The target was a rhodanese-like domain-containing protein from Methylococcales. Its site combined a greasy N-terminal helix, a second helix bearing tyrosine and leucine, and neighboring strands and loops with aromatic and basic side chains.

Target sequence: MRKIQLMSMVVMLVGFTQVWAGGAPGKVIGATTTNSYLAYKLSSQDGFVFIDLRPIEEYNQGHVPGAKHLDYNDLTETSLAALVDKKSGRVVFYCSGVNSELAGWASQKALDWGWQNGFIFYYRTGMNEWITSGLTAEK

The starting design, a 70-residue minibinder with three helices: QSIEEIKEIIERILEELKEFLEKNNYEEPQIIIAILIDDFEKNPKEIDPKHDEQIIEAILEIFEAALEQQ

Computed backbone of the complex, before any changes:
């Protein structure tokens, strides 16, 4: 549809020229950037593994329901593979939010290690937006 | 624009995007769009203005990611 193609081209040009404040990269090529709305919908589906990259103390104080804890400092190809199948698994990485580079870096590492393009989701706005959006956290 | 008019616009965009993704064989984005369409069908009434902006933003991010995969 021509209207959707035109709107997408405009958005891509705008996104291409944007330099976002906060340490979190604006996007990771090969991953889908999500906000709290999309993250919430994915968290309600089977087949999406949420990975909370924050320290264990923050995870225990509240995390996305069903999320698995994997502190970024413990993130390796092996530790990720123990939680998310490399060939078929869909993964959603998140940290505290836009002031943290870690979810973006984890998304890039998963791509570099061979997790599938299109199966990696970069929840950039993280746990901070989850909470401020009024979404339920698991403890 | 009323909240109901915005919801109708989002539904139309989702349907047009679904057709575009199908016609051009963008497999994974089709799955994600189907999730959003199902949500809209099941939860049509509990949306505020900030929620609508987040939905549009999510749609655009899915579309951008699809184009980057090609």

All structures and outcomes were computed rather than measured, with each replacement judged from a prediction of the complex. Each candidate was built from and compared with the incumbent, the best design so far. Replaced residues always belong to the binder.

## Candidate 1

Replacing Ile55 with Met and Ala58 with Gln sharply decreased predicted affinity. In helix 3, Ile55 had rested against target Tyr37 and Ala58 against target Leu38. The candidate had no reliable binding pose, perhaps because longer side chains crowded this close approach. The starting design stayed.

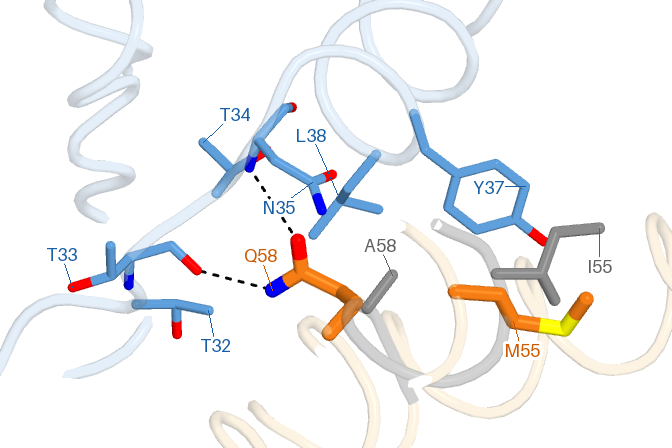
Ile55 to Met and Ala58 to Gln near target Tyr37 and Leu38, with old side chains gray, new ones orange and target residues blue. The close-ups each come from a single predicted structure, whose polar contacts are dashed; a bond that most other predictions lack is treated as absent in the text.

## Candidate 2

Leu36 to Phe with Gln69 to Arg was computed to be strongly unfavorable. Leu36, in helix 2, had met target Tyr37, while Gln69 only grazed target Gly118. The complex could no longer be placed with confidence. An oversized ring at position 36 was one possible cause.

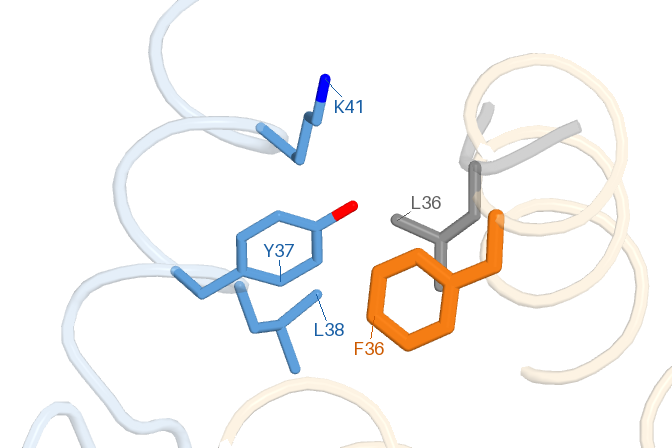
Leu36 to Phe beside target Tyr37, Leu38 and Lys41.

## Candidate 3

Ile55 to Trp and Ala58 to Glu were together predicted to diminish binding greatly, and no dependable pose emerged. Both brought bulk to positions facing target Tyr37 and Leu38, and Glu may also have pushed a charge against nonpolar surface.

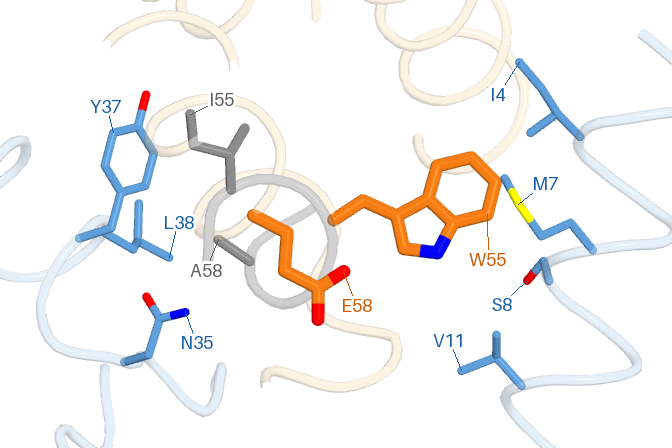
Ile55 to Trp and Ala58 to Glu, overlaid on the earlier pose near target Tyr37 and Leu38.

## Candidate 4

With Gln54 to Arg and Glu64 to Tyr, predicted affinity decreased. Gln54 had hydrogen-bonded to target Ser36, made a backbone hydrogen bond with Asn35 and leaned on Tyr37. Glu64 had formed a salt bridge with target Lys27. Disturbing either polar contact might explain why the pose became uncertain.

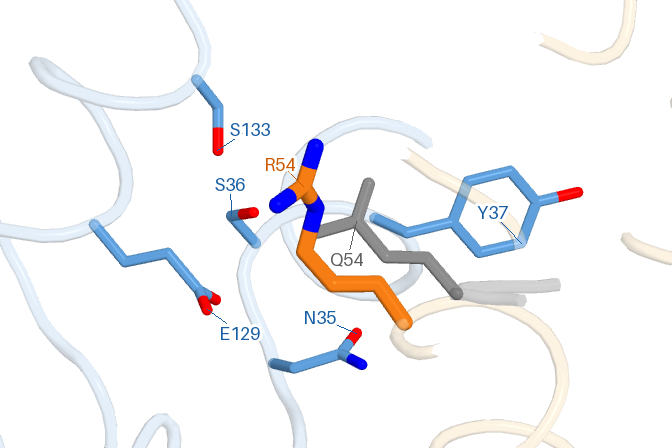
Gln54 to Arg near target Asn35, Ser36 and Tyr37.

## Candidate 5

Glu16 to Ala plus Glu57 to Ser brought a large decrease in predicted affinity and no convincing pose. Glu16, in helix 1, had touched target Met1, and Glu57, in helix 3, had hydrogen-bonded to target Asn35. The shorter side chains may have fallen short of these partners.

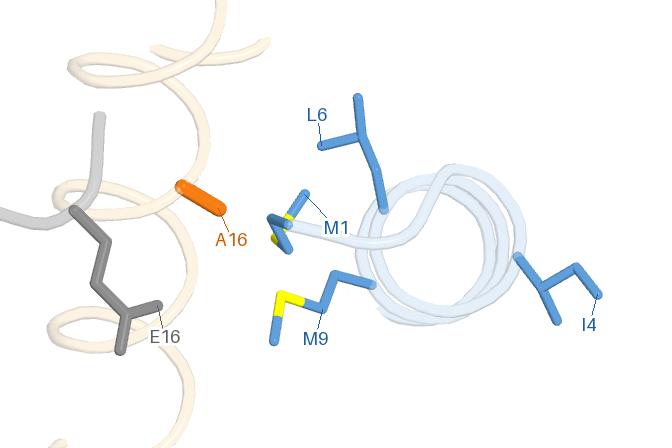
Glu16 to Ala near target Met1, Ile4 and Leu6.

## Candidate 6

Changing Glu16 to Gln and Phe20 to Asn was computed to be unfavorable, leaving the pose unresolved. Both had lain by target Met1, Phe20 only marginally. These modest contacts did not explain the result, though losing an aromatic side chain might have weakened the binder's own fold.

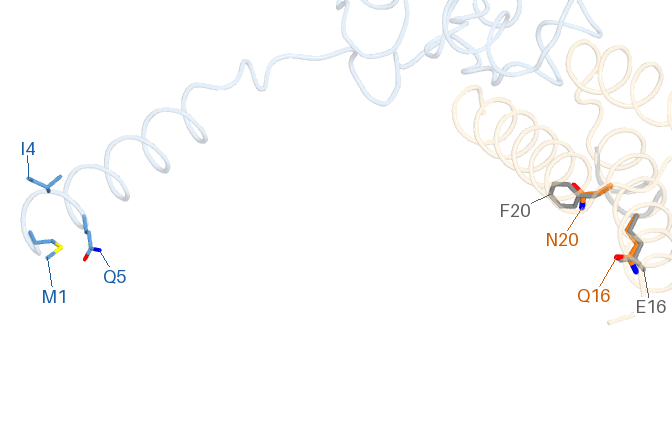
Glu16 to Gln and Phe20 to Asn near target Met1, Ile4 and Gln5.

## Candidate 7

Ile31 to Lys with Glu68 to Asp increased predicted affinity. The shorter Asp68 kept the salt bridge to target Lys27. Ile31 had just brushed target Arg90, and Lys31 now put a like charge near it, while binder Ala58 lost contact with target Leu38. The contacts did not account for the gain. Both replacements entered the incumbent.

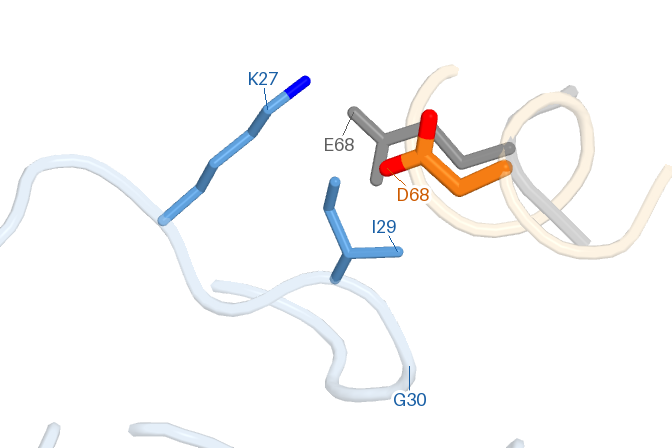
Glu68 to Asp near target Lys27, Ile29 and Gly30.

## Candidate 8

Pro44 to Phe and Ala58 to Gln were predicted to diminish binding severely, and no credible pose remained. Pro44 lay in a loop without persistent target contact, whereas Ala58 had sat against target Tyr37. This again suggested limited room at position 58, although removing the proline could have altered the loop.

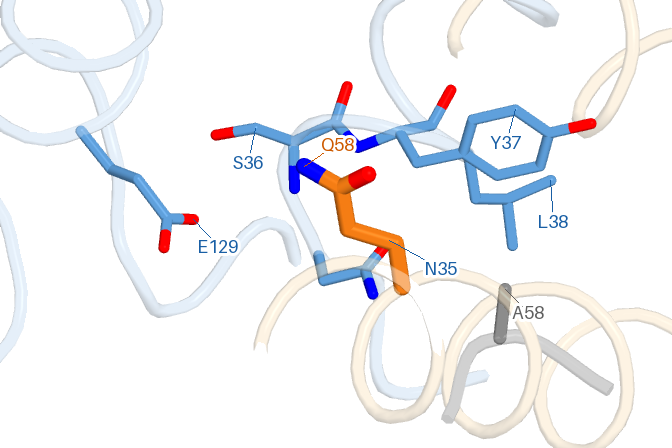
Ala58 to Gln, overlaid on the earlier pose near target Tyr37 and Leu38.

## Candidate 9

Predicted affinity decreased with Ile13 to Val and Glu16 to Lys. Position 13 traded a faint contact with target Met7 for packing against Val10. Glu16 had lain against target Lys3, but Lys16 only skimmed Leu6, possibly reflecting repulsion between the lysines. New contacts from binder Ala58 to target Leu38 and binder Phe63 to target Leu6 did not compensate.

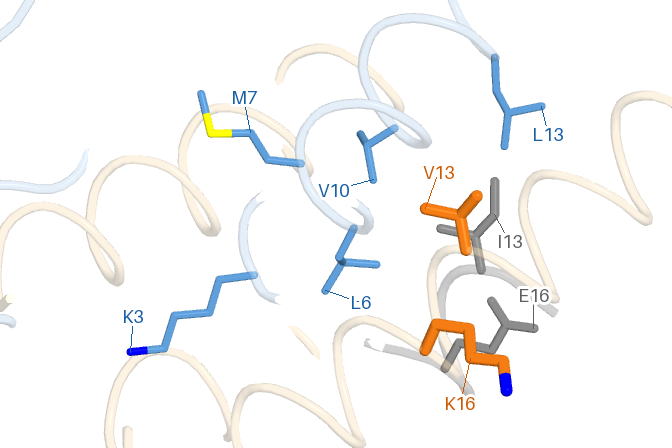
Ile13 to Val and Glu16 to Lys near target Lys3, Leu6, Met7 and Val10.

## Candidate 10

Leu17 to Trp with Asp68 to Tyr was computed to be highly unfavorable. Trp17 reached target Leu6, where Leu17 had made no lasting contact. Tyr68 lay against target Ile29 but gave up the salt bridge to Lys27. The lost charge pair, or strain from the bulky Trp, may have outweighed the added packing.

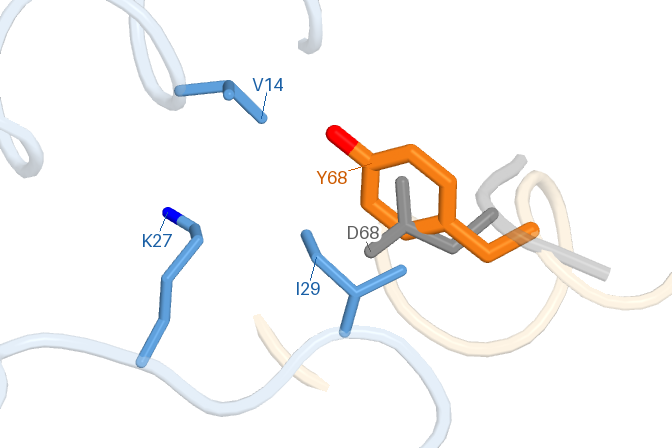
Asp68 to Tyr near target Lys27 and Ile29.

## Candidate 11

Leu17 to Ala and Ile32 to His were predicted to diminish binding. Position 17 had no stable target contact before or after. Ile32, in helix 2, had nestled against target Phe48 and Phe121, whereas His32 retained only Phe121. A polar ring probably suited this hydrophobic patch less well, though Ala17 could also have loosened the binder's fold.

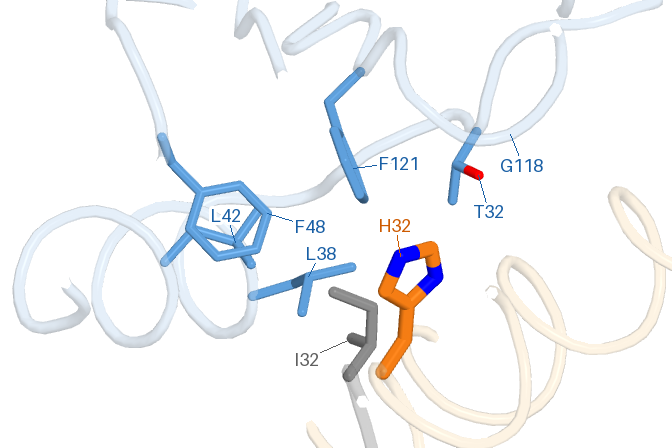
Ile32 to His near target Leu38, Phe48 and Phe121.

## Candidate 12

A steep decrease in predicted affinity followed Leu36 to Gln and Ala58 to Leu. Leu36 had contacted target Tyr37, Leu38 and Lys41, and Ala58 had contacted Tyr37. No trustworthy pose was found. Gln may have been too polar for its place, and Leu, though hydrophobic, too large.

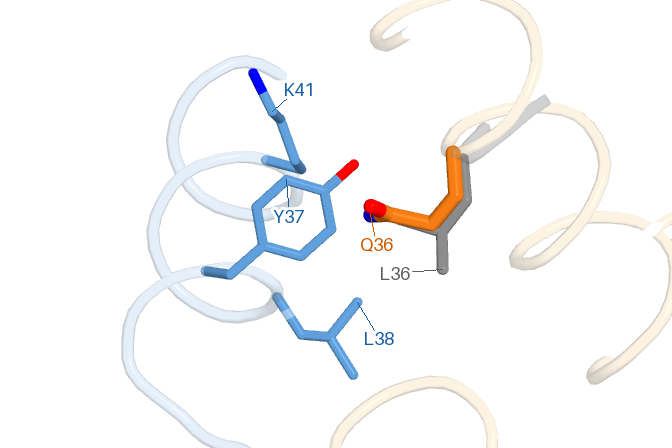
Leu36 to Gln, overlaid on the earlier pose beside target Tyr37, Leu38 and Lys41.

## Candidate 13

Glu57 to Lys together with Ile62 to Leu was computed to be very unfavorable. Position 57 lost its hydrogen bond to target Asn35 and met Thr17 instead. Ile62 had packed against target Leu38, but Leu62 made only glancing contact with Leu38 and Thr32. Either loss could have loosened helix 3.

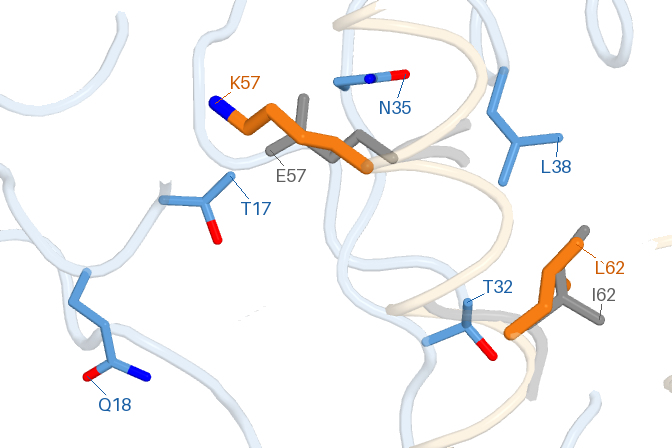
Glu57 to Lys and Ile62 to Leu near target Thr17, Thr32, Asn35 and Leu38.

## Candidate 14

Leu60 to Ala and Phe63 to Tyr were predicted to boost binding. Ala60 kept Leu60's contacts with target Val10, Val11 and Val14, while Tyr63 held target Met7 and added Val11. Binder Ala58 regained target Leu38. The smaller residue may have let the target's N-terminal helix settle closer, though neither replacement was tested alone. Both were carried forward.

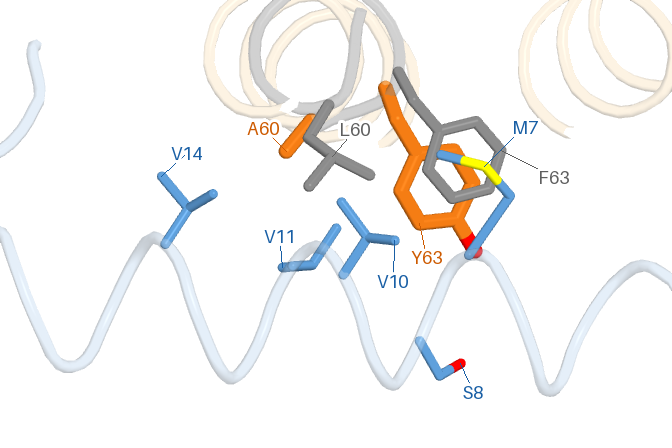
Leu60 to Ala and Phe63 to Tyr against target Met7, Val10, Val11 and Val14.

## Candidate 15

With Leu36 to Val and Gln69 to Met, predicted affinity increased. Val36 kept only target Tyr37, releasing Leu38 and Lys41, but binder Ile32 and Ile62 gained packing on target Leu38, and binder Asp39 on Tyr37. Met69 lay against target Asn117, where Gln69 had scarcely reached Gly118. A compact Val may have let its neighbors approach. This candidate became the incumbent.

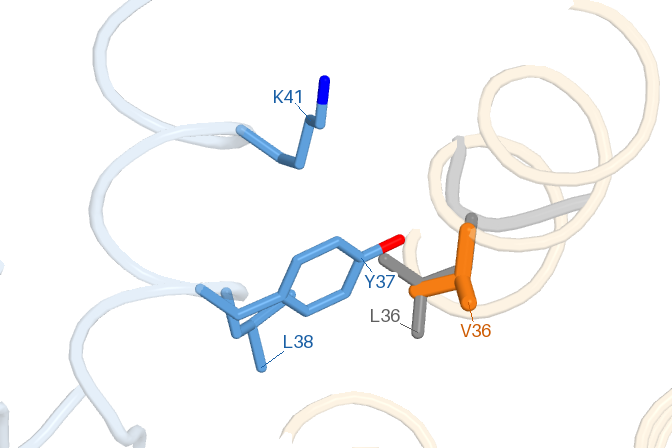
Leu36 to Val beside target Tyr37, Leu38 and Lys41.

## Candidate 16

Gln54 to Ala with Ile59 to Ala was predicted to diminish binding markedly, and the pose became unreliable. Ala54 could not reproduce Gln's side-chain interactions around target Ser36 and Tyr37. Ile59 had hardly touched target Met7, but may have supported the binder's core.

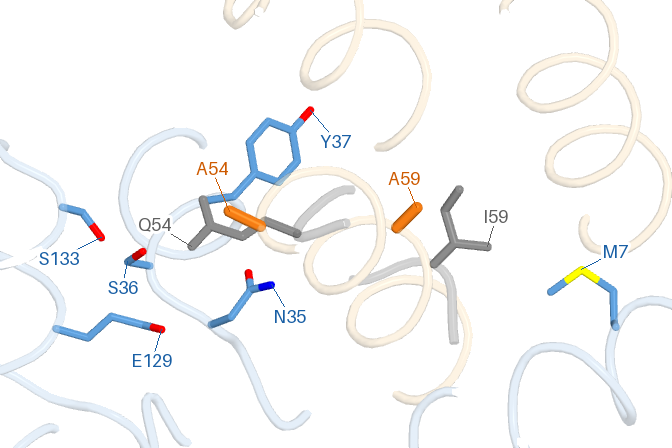
Gln54 to Ala and Ile59 to Ala, overlaid on the earlier pose near target Met7, Asn35, Ser36 and Tyr37.

## Candidate 17

Glu57 to Thr and Ala60 to Trp were computed to be unfavorable. Thr57 lost the hydrogen bond to target Asn35 and the contact with Val14. Trp60 met target Met7 and Val11 instead of Val11 and Val14. Binder Ile13, Glu16 and Tyr63 each lost a contact with the target's N-terminal helix, suggesting that Trp pushed it away.

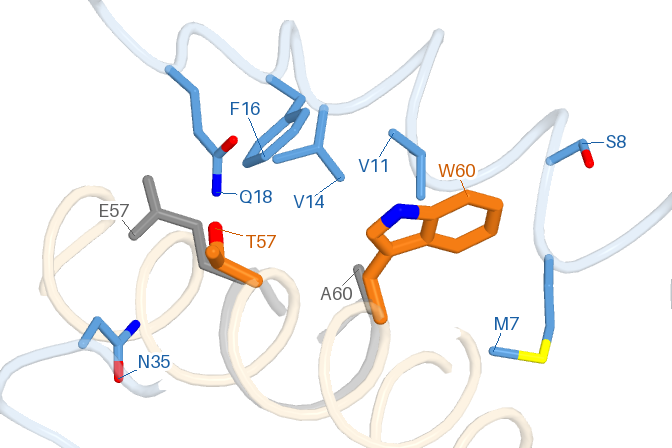
Glu57 to Thr and Ala60 to Trp near target Met7, Val11, Val14 and Asn35.

## Candidate 18

Glu28 to Pro plus Ile56 to Gly decreased predicted affinity greatly, leaving no well-defined pose. Glu28 had formed a salt bridge with target Arg90 and rested on Gly118 and Phe119, while Ile56 only brushed target Val10 and Val14. Besides removing the charge pair, these replacements may have destabilized helices 2 and 3.

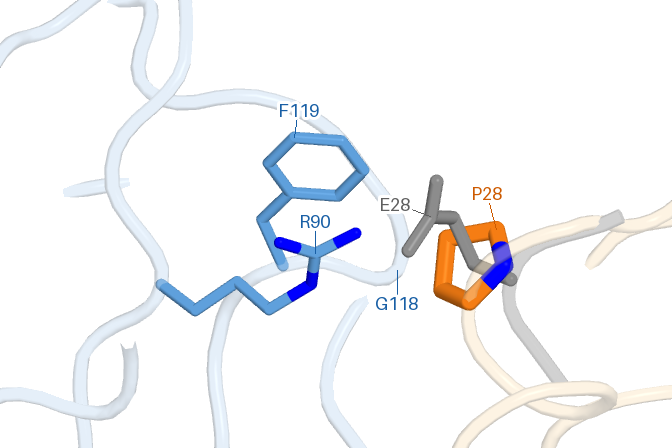
Glu28 to Pro near target Arg90, Gly118 and Phe119.

## The final design

Candidate 15 was the best overall, with a confidently modelled interface and much higher predicted affinity than the start. It carried Ile31 to Lys, Leu36 to Val, Leu60 to Ala, Phe63 to Tyr, Glu68 to Asp and Gln69 to Met.

Final sequence: QSIEEIKEIIERILEELKEFLEKNNYEEPQKIIAIVIDDFEKNPKEIDPKHDEQIIEAIAEIYEAALDMQ

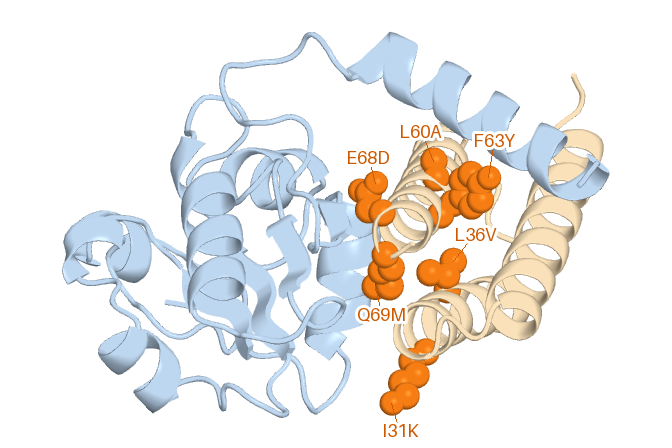
The final complex, with the target pale blue, the binder pale orange and side chains that differ from the start as orange spheres.

## What the predictions favored

Because replacements came in pairs, preferences at single positions remained inferences. The predictions favored close, nonpolar packing around target Tyr37 and Leu38, supplied by binder Val36, Ile55, Ala58 and Ile62, with Ile32 also reaching target Phe48 and Phe121. Against the target's N-terminal helix, they favored a small Ala60 beside an aromatic Tyr63.

Polar contacts framed this core. Binder Gln54 and Glu57 hydrogen-bonded around target Asn35 and Ser36, while acidic Glu19, Glu28, Asp39 and Asp68 paired with target Lys3, Arg90, Lys41 and Lys27, respectively. Of these four acids, Glu19 and Asp39 were never varied.

The predictions argued against enlarging binder positions 55, 58 or 60, placing bulky or polar residues at 36, putting His at 32, replacing Glu16, Gln54 or Glu57, and removing the acid at 28 or 68.